# Substitutions in a minibinder for a Cellulomonas PIN domain-containing protein

The target is a PIN domain-containing protein from Cellulomonas.

Target sequence: MGRVPPRVVESPRVYADGSALTRFLPGAPQGQMWRAWAERFEPMLLTTPLGTTELRGTARTLGGQAVQDVAHDVARRLEVIRFSDQAIARATDVGGVATAYVALHCGAMLTHRDVTGVATYDAHLARLGALFGLVVVSPGLPTRWWERDATPW

Starting binder sequence: MFDALFSDDPEERKRGFARLAEIADDLSEEEIDEIIAMAARFWARMHPGEAVEYVRDLRRVFAAYRRRRRRRRRR

Predicted starting complex, target first:
Amino acid sequence: MGRVPPRVVESPRVYADGSALTRFLPGAPQGQMWRAWAERFEPMLLTTPLGTTELRGTARTLGGQAVQDVAHDVARRLEVIRFSDQAIARATDVGGVATAYVALHCGAMLTHRDVTGVATYDAHLARLGALFGLVVVSPGLPTRWWERDATPW
Amino acid sequence: MFDALFSDDPEERKRGFARLAEIADDLSEEEIDEIIAMAARFWARMHPGEAVEYVRDLRRVFAAYRRRRRRRRRR
Repeated sequence: MGRVPPRVVESPRVYADGSALTRFLPGAPQGQMWRAWAERFEPMLLTTPLGTTELRGTARTLGGQAVQDVAHDVARRLEVIRFSDQAIARATDVGGVATAYVALHCGAMLTHRDVTGVATYDAHLARLGALFGLVVVSPGLPTRWWERDATPW
Repeated sequence: MFDALFSDDPEERKRGFARLAEIADDLSEEEIDEIIAMAARFWARMHPGEAVEYVRDLRRVFAAYRRRRRRRRRR
């Protein structure tokens, strides 16, 4: 009977959803803080075709060639992983209590072995990420912002 | 926008497909196939046995969109 070595996380990654990726776009809320964080940590980021499609959709809604060029550059330079069967199955387990958006991102982020963080500005995804032990990355927002009751006034 | 892709209302679902096709304007065929496969697999787990119809409907909307895009580019 051999000893099982400790599991090594050789390349910790941060899964980014579309709300994080859209912070790359000019004029985005928290964009300055997001880009400052990304200057150092962008190599850790990964996303799925769901995230890059959200980025492109937001850029098309905002309009303008400069905005769409930024979205194109971001989508090309980030690592994009495919949805495994396991990720889809995990998404359907959450789908009864979450929107399809949240469920699909959640399935992808929870099934990739190297993902230890989630970059997001969506409160529901942040809440699920924290529940499952991921570090939530949302530069420009307060600590544990997803836990606050909405009391804007 | 993605919640429309999975609506129980077929008309809302078709509108979601159209929005997705418009957004995917510059995507490669491989990228489009991945998005369609993701959506179909998620749909089939929520509605077992319906994946073939879902893929057919989604691809039909994409094909119609791509025909219109090719016509615009030829002007």

All structures and outcomes here are computed predictions, untested by experiment.

## Helix 1 and the helix 3 contact surface

The variant carrying D3->V and L27->I is predicted to bind more weakly than the starting design. Binder D3, in helix 1, hydrogen-bonds to the backbone of target A100 and Y101, which valine's nonpolar side chain cannot do. In the binder loop, I27 only grazes target R56, where leucine rested against it. Either loss may contribute, and the starting design remains the running best.

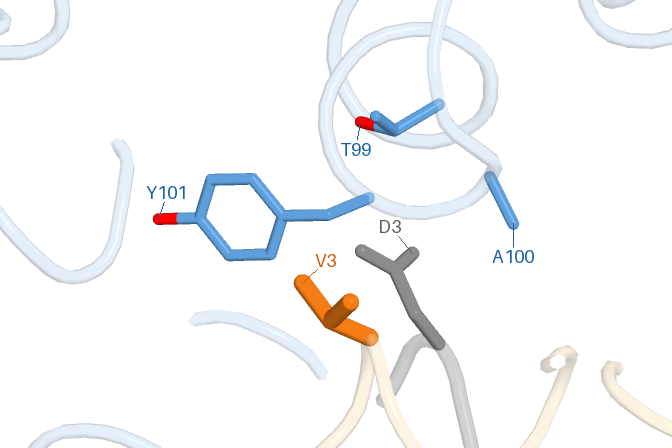
D3->V beside target T99, A100 and Y101, with the old side chain gray, the new one orange and target residues blue. Here and below, any dashes link polar atoms that lie close in one sampled model; the description keeps to bonds found in a majority of the models.

Calculations indicate that F6->M with R45->Q strongly disfavors complex formation. Binder F6 lies against target A100 and L104, and R45, in helix 3, runs along target I88, A89 and T92. Giving up a rigid ring and a long side chain plausibly loosens both patches, but the variant has no reliable placement from which to read new contacts.

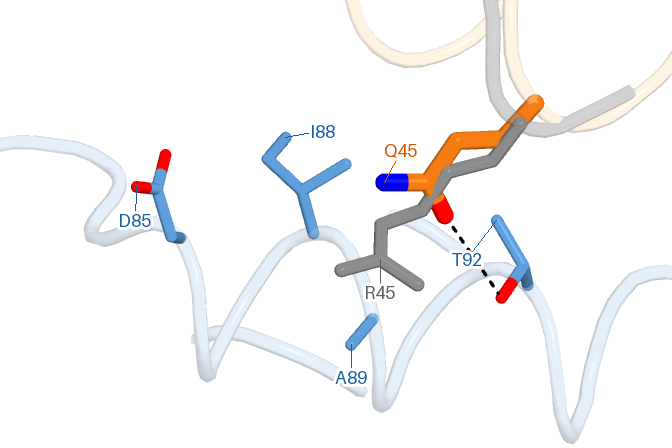
R45->Q near target D85, I88, A89 and T92.

Introducing F2->W and I35->A is expected to lower binding sharply. The larger ring at binder position 2 stays on target L50 and T53 but trades E54 for Y101. Binder I35 lightly contacts target P49 and T53, whereas alanine makes no lasting contact. These modest changes do not fully explain so large a drop.

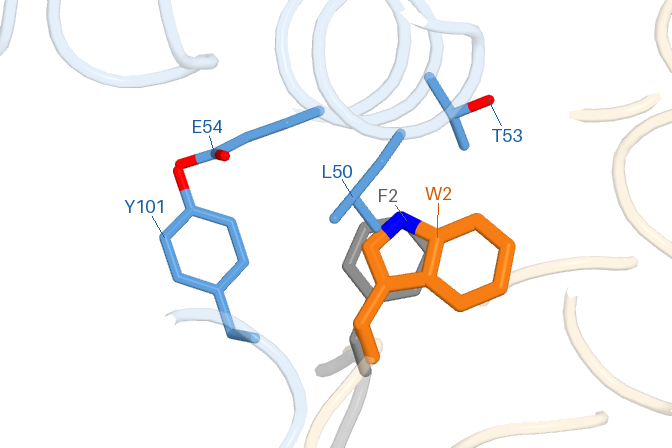
F2->W among target L50, T53, E54 and Y101.

The predicted outcome of F42->N with R45->Y is a large loss in engagement of the target. Binder F42 fills a mostly nonpolar site formed by target I88, A91, T92, A100 and L104. Small, polar asparagine probably suits it poorly, and tyrosine may not follow arginine's path along the neighboring helix surface. The complex cannot be modelled with confidence.

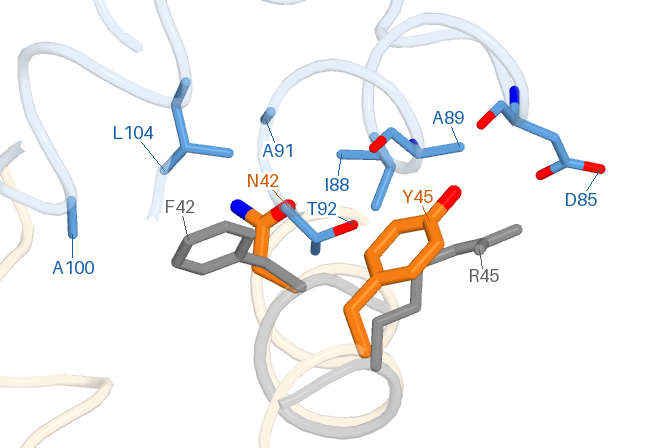
R45->Y and F42->N, overlaid on the earlier design's pose, with target D85, I88, A89, A91, T92, A100 and L104.

Predicted affinity after F42->D and R45->I is greatly reduced. Aspartate would bring a charge into the site that binder F42 occupies, and isoleucine lacks the reach of R45. No dependable pose emerges, so these explanations rest on chemistry alone.

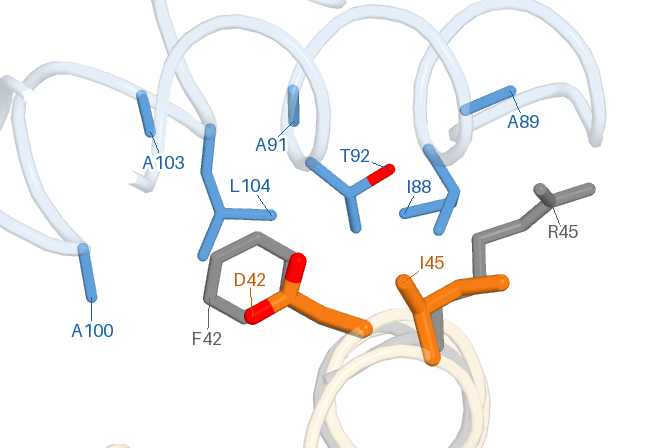
F42->D and R45->I, overlaid on the earlier design's pose, with target I88, A89, A91, T92, A100, A103 and L104.

## The acidic positions and their neighbors

D26->S and E34->V, when placed in the running best, shift predicted binding very unfavorably. Binder D26, in helix 2, forms a salt bridge with target R60, while E34, in helix 3, forms one with target R82 and also touches P49. Neutral replacements can make neither ion pair, which may be why the variant finds no well-defined position.

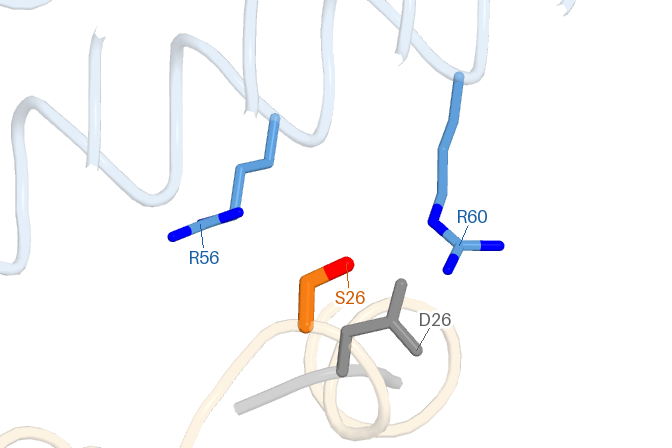
D26->S near target R56 and R60.

The variant with F2->N and E30->R is predicted to bind about as well as the running best. Binder N2 gives up the ring's contacts with target L50 and T53, but hydrogen-bonds to E54 and, through a backbone interaction, to Y101. Binder E30 has no persistent partner here, and R30 brings a like charge near target R82. Gains and penalties may cancel, and neither substitution is kept.

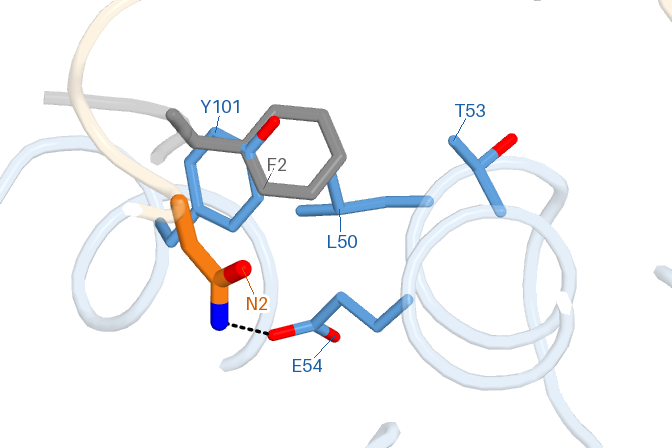
F2->N among target L50, T53, E54 and Y101.

Calculations indicate that D3->N with A37->R favors complex formation. Binder N3 preserves the hydrogen bonds to the backbone of target A100 and Y101, so that interaction appears not to need a charge. In helix 3, R37 reaches the backbone of target F83, which alanine did not contact. Binder R19 also gains hydrogen bonds to target G57 and T61. The two substitutions cannot be credited separately, and both enter the running best.

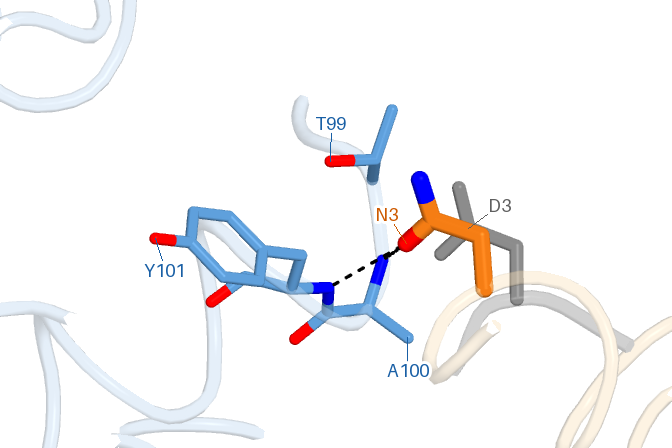
D3->N beside target T99, A100 and Y101.

Introducing E34->M and R45->V is expected to lower binding substantially. Binder M34 still lies against target P49 and R82, but loses the hydrogen bond that glutamate makes to the target F83 backbone in the running best. Binder V45 retains target T92 while falling short of I88 and A89. Both polar complementarity and surface coverage seem to suffer.

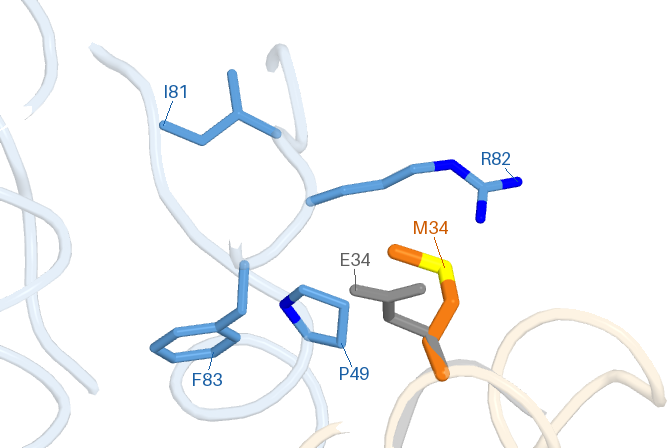
E34->M near target P49, I81, R82 and F83.

The predicted outcome of L27->M with E34->D is improved engagement of the target. Binder D34 keeps its contacts with target P49 and R82 and exchanges the F83 hydrogen bond for a salt bridge with R82. Binder E30 now pairs with that arginine too. M27 only brushes target T53 and R56, where leucine sat against T53. Better charge pairing is a plausible cause, though it is not isolated, and this variant becomes the running best.

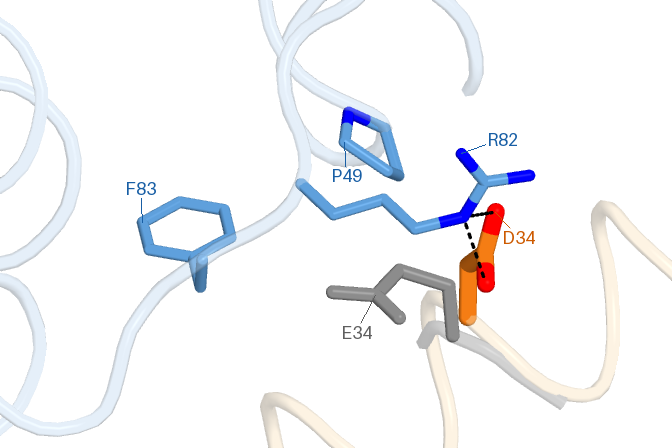
E34->D near target P49, R82 and F83.

## Binder contacts around target R56 and F83

Predicted affinity after D26->S and R41->K is much reduced. Binder S26 keeps a backbone hydrogen bond with target R56 but loses the R60 salt bridge. In helix 3, K41 still pairs with target D85 and touches I88, yet drops the hydrogen bonds that arginine makes to the backbone of F83 and S84. Lysine supplies the charge without the branched group that lets arginine reach several partners.

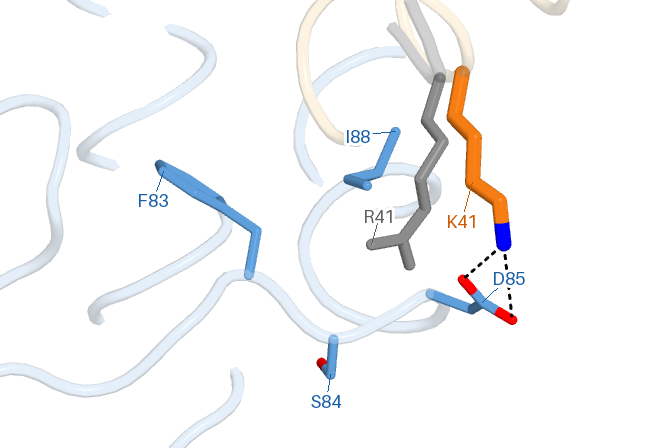
R41->K with target F83, S84, D85 and I88.

M27->Y and I35->L, when placed in the running best, shift modelled binding strongly for the worse. Binder Y27 adds a hydrogen bond to target T53 and fits more closely against T53 and R56. However, L35 leaves target P49 and L50, which isoleucine now covers, and the salt bridge from binder D26 to target R60 disappears. The tyrosine's local gain may come at the expense of the wider fit.

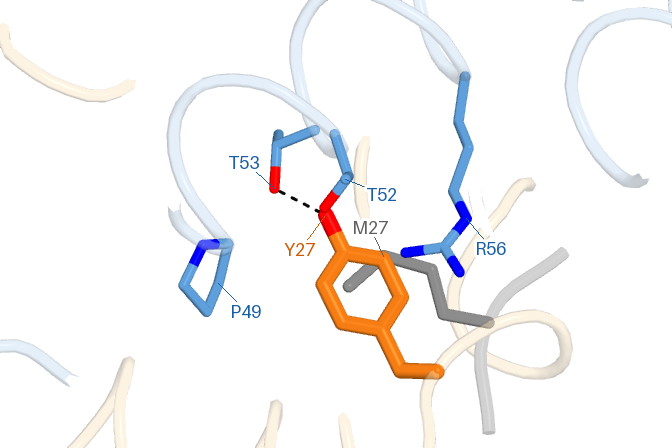
M27->Y near target P49, T52, T53 and R56.

The variant with I23->V and R41->K is predicted to bind more weakly than the running best. Binder V23, in helix 2, retains contact with target R56 and G57 and adds T53. K41 again loses the backbone hydrogen bonds to target F83 and S84, making it the likelier liability. The decline is smaller than when K41 accompanies S26, consistent with a contribution from binder D26.

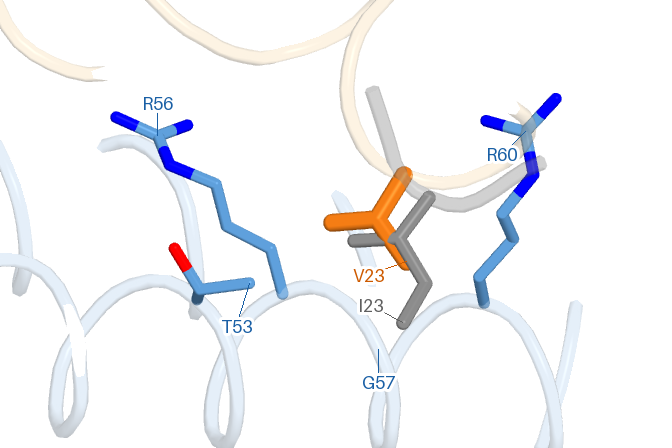
I23->V with target T53, R56, G57 and R60.

Calculations indicate that F6->S with D34->S heavily disfavors complex formation. Serine is probably too small and polar to replace binder F6 against target A100 and L104, and it cannot reproduce the salt bridge from binder D34 to target R82. The variant's placement is too uncertain to assign contacts.

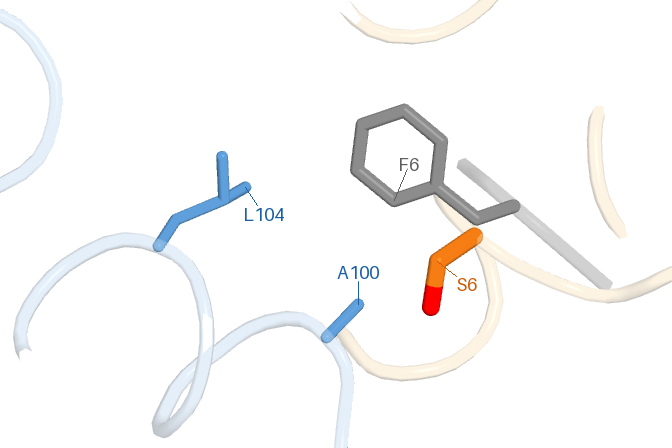
F6->S, overlaid on the earlier design's pose, with target A100 and L104.

## Polar contacts and packing along helices 2 and 3

Introducing E31->N and R41->L is expected to lower binding. Binder E31, in helix 3, forms a salt bridge with target R56, whereas N31 simply rests against P49. Binder L41 keeps target I88 but loses the D85 salt bridge and both backbone partners. Nonpolar contact appears to be an inadequate replacement for these polar interactions.

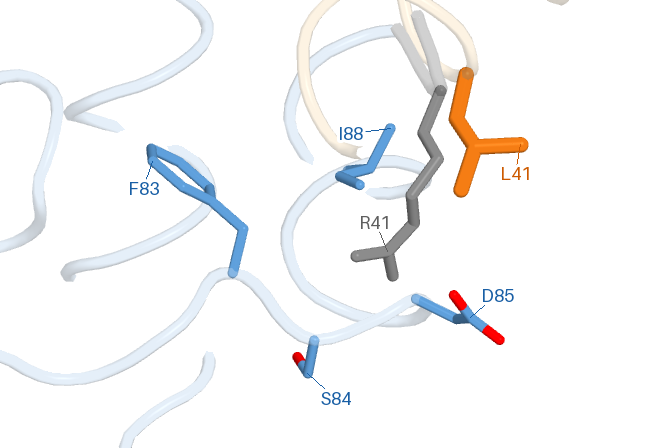
R41->L with target F83, S84, D85 and I88.

The predicted outcome of E22->Q with R41->N is a marked loss of engagement. Binder Q22, in helix 2, preserves a backbone hydrogen bond with target R60. N41 hydrogen-bonds to target D85 and touches I88, but lacks arginine's charge and its links to F83 and S84. The salt bridge from binder E30 to target R82 also goes, suggesting that the disturbance spreads along helix 3.

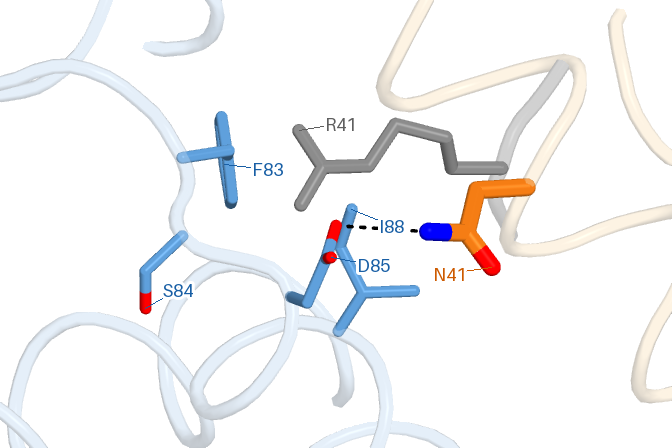
R41->N with target F83, S84, D85 and I88.

Predicted affinity after D26->Q and E31->L is severely reduced. The substitutions remove the binder's acidic partners for target R60 and R56, respectively, and no trustworthy pose results. As with the earlier removal of two acids, the likely cause is loss of charge pairing with the target's arginines.

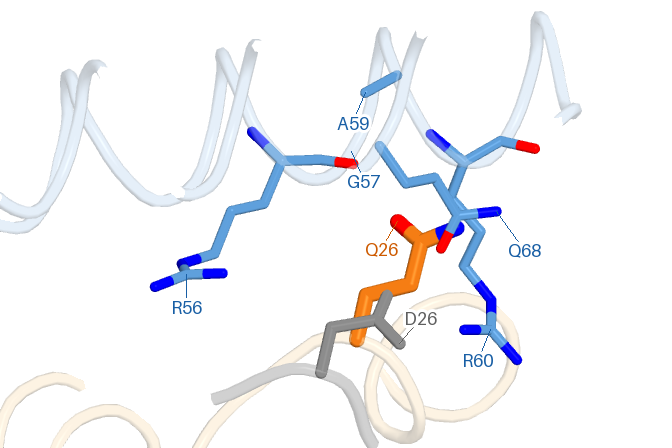
D26->Q, overlaid on the earlier design's pose, with target R56, G57, A59, R60 and Q68.

E30->D and R41->V, when placed in the running best, shift predicted binding unfavorably. Binder D30 keeps its charge but only skims target R82, apparently too short for the salt bridge. Binder V41 retains target I88 alone. As in every variant that replaces R41, binder M38 also loses contact with target L50, so the arginine may help position the helix.

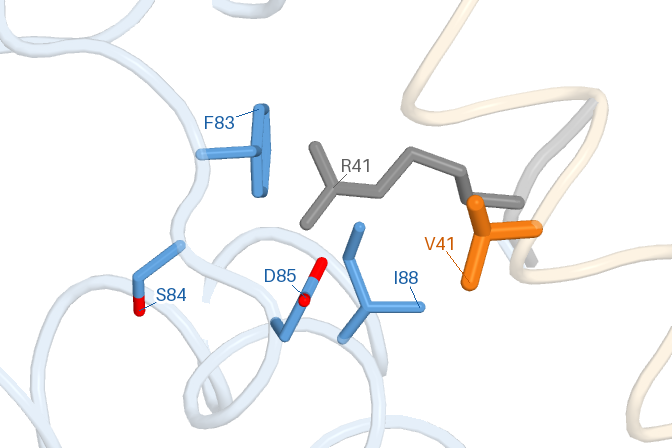
R41->V with target F83, S84, D85 and I88.

The variant with L20->Y and E22->S is predicted to bind far more weakly than the running best. In helix 2, binder Y20 hydrogen-bonds to and sits against target T53, which leucine scarcely reached. S22 loses the backbone hydrogen bond with target R60, while binder I23 leaves target R56 and binder M38 leaves target L50. The bulkier tyrosine may displace its neighbors, although its effect cannot be separated from that of serine.

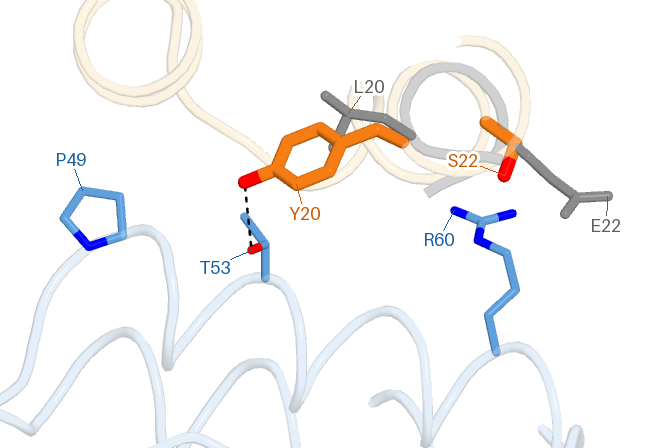
L20->Y and E22->S near target P49, T53 and R60.

## The resulting interface

The best design overall carries D3->N, L27->M, E34->D and A37->R. It is predicted to bind far better than the starting design, and its interface is modelled with confidence. Binder R37 does not retain its hydrogen bond to target F83 in this model, so its role is uncertain.

Final binder sequence: MFNALFSDDPEERKRGFARLAEIADDMSEEEIDDIIRMAARFWARMHPGEAVEYVRDLRRVFAAYRRRRRRRRRR

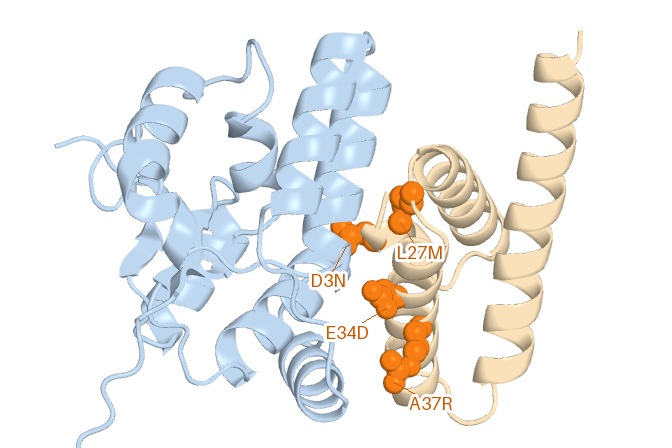
The final complex, with the target pale blue, the binder pale orange and side chains that differ from the start as orange spheres.

Because every variant combines two substitutions, preferences at single positions are inferences. The predictions favor a nonpolar center, with binder F6 and F42 against target A100 and L104, M38 on L50, F83 and L104, and I35 on P49 and L50. Binder position 2 seems more flexible, since asparagine is tolerated there in one variant. Position 3 suits a side chain, such as asparagine, that can hydrogen-bond to the backbone of target A100 and Y101.

Around this center, the predictions favor binder acids facing target arginines: D26 for R60, E31 for R56, and E30 and D34 for R82. Length appears to matter, with glutamate preferred at 30 and aspartate at 34. Arginine is favored at binder position 41, where it joins target D85 to backbone contacts at F83 and S84, and at 45, where it spans target I88, A89 and T92.

The predictions argue against small polar replacements for binder F6 or F42, neutralizing the paired acids, and replacing R41 or R45, even with lysine at 41. They also disfavor the variants with tyrosine at binder position 20 or 27, where a new hydrogen bond to target T53 comes with lost contacts elsewhere.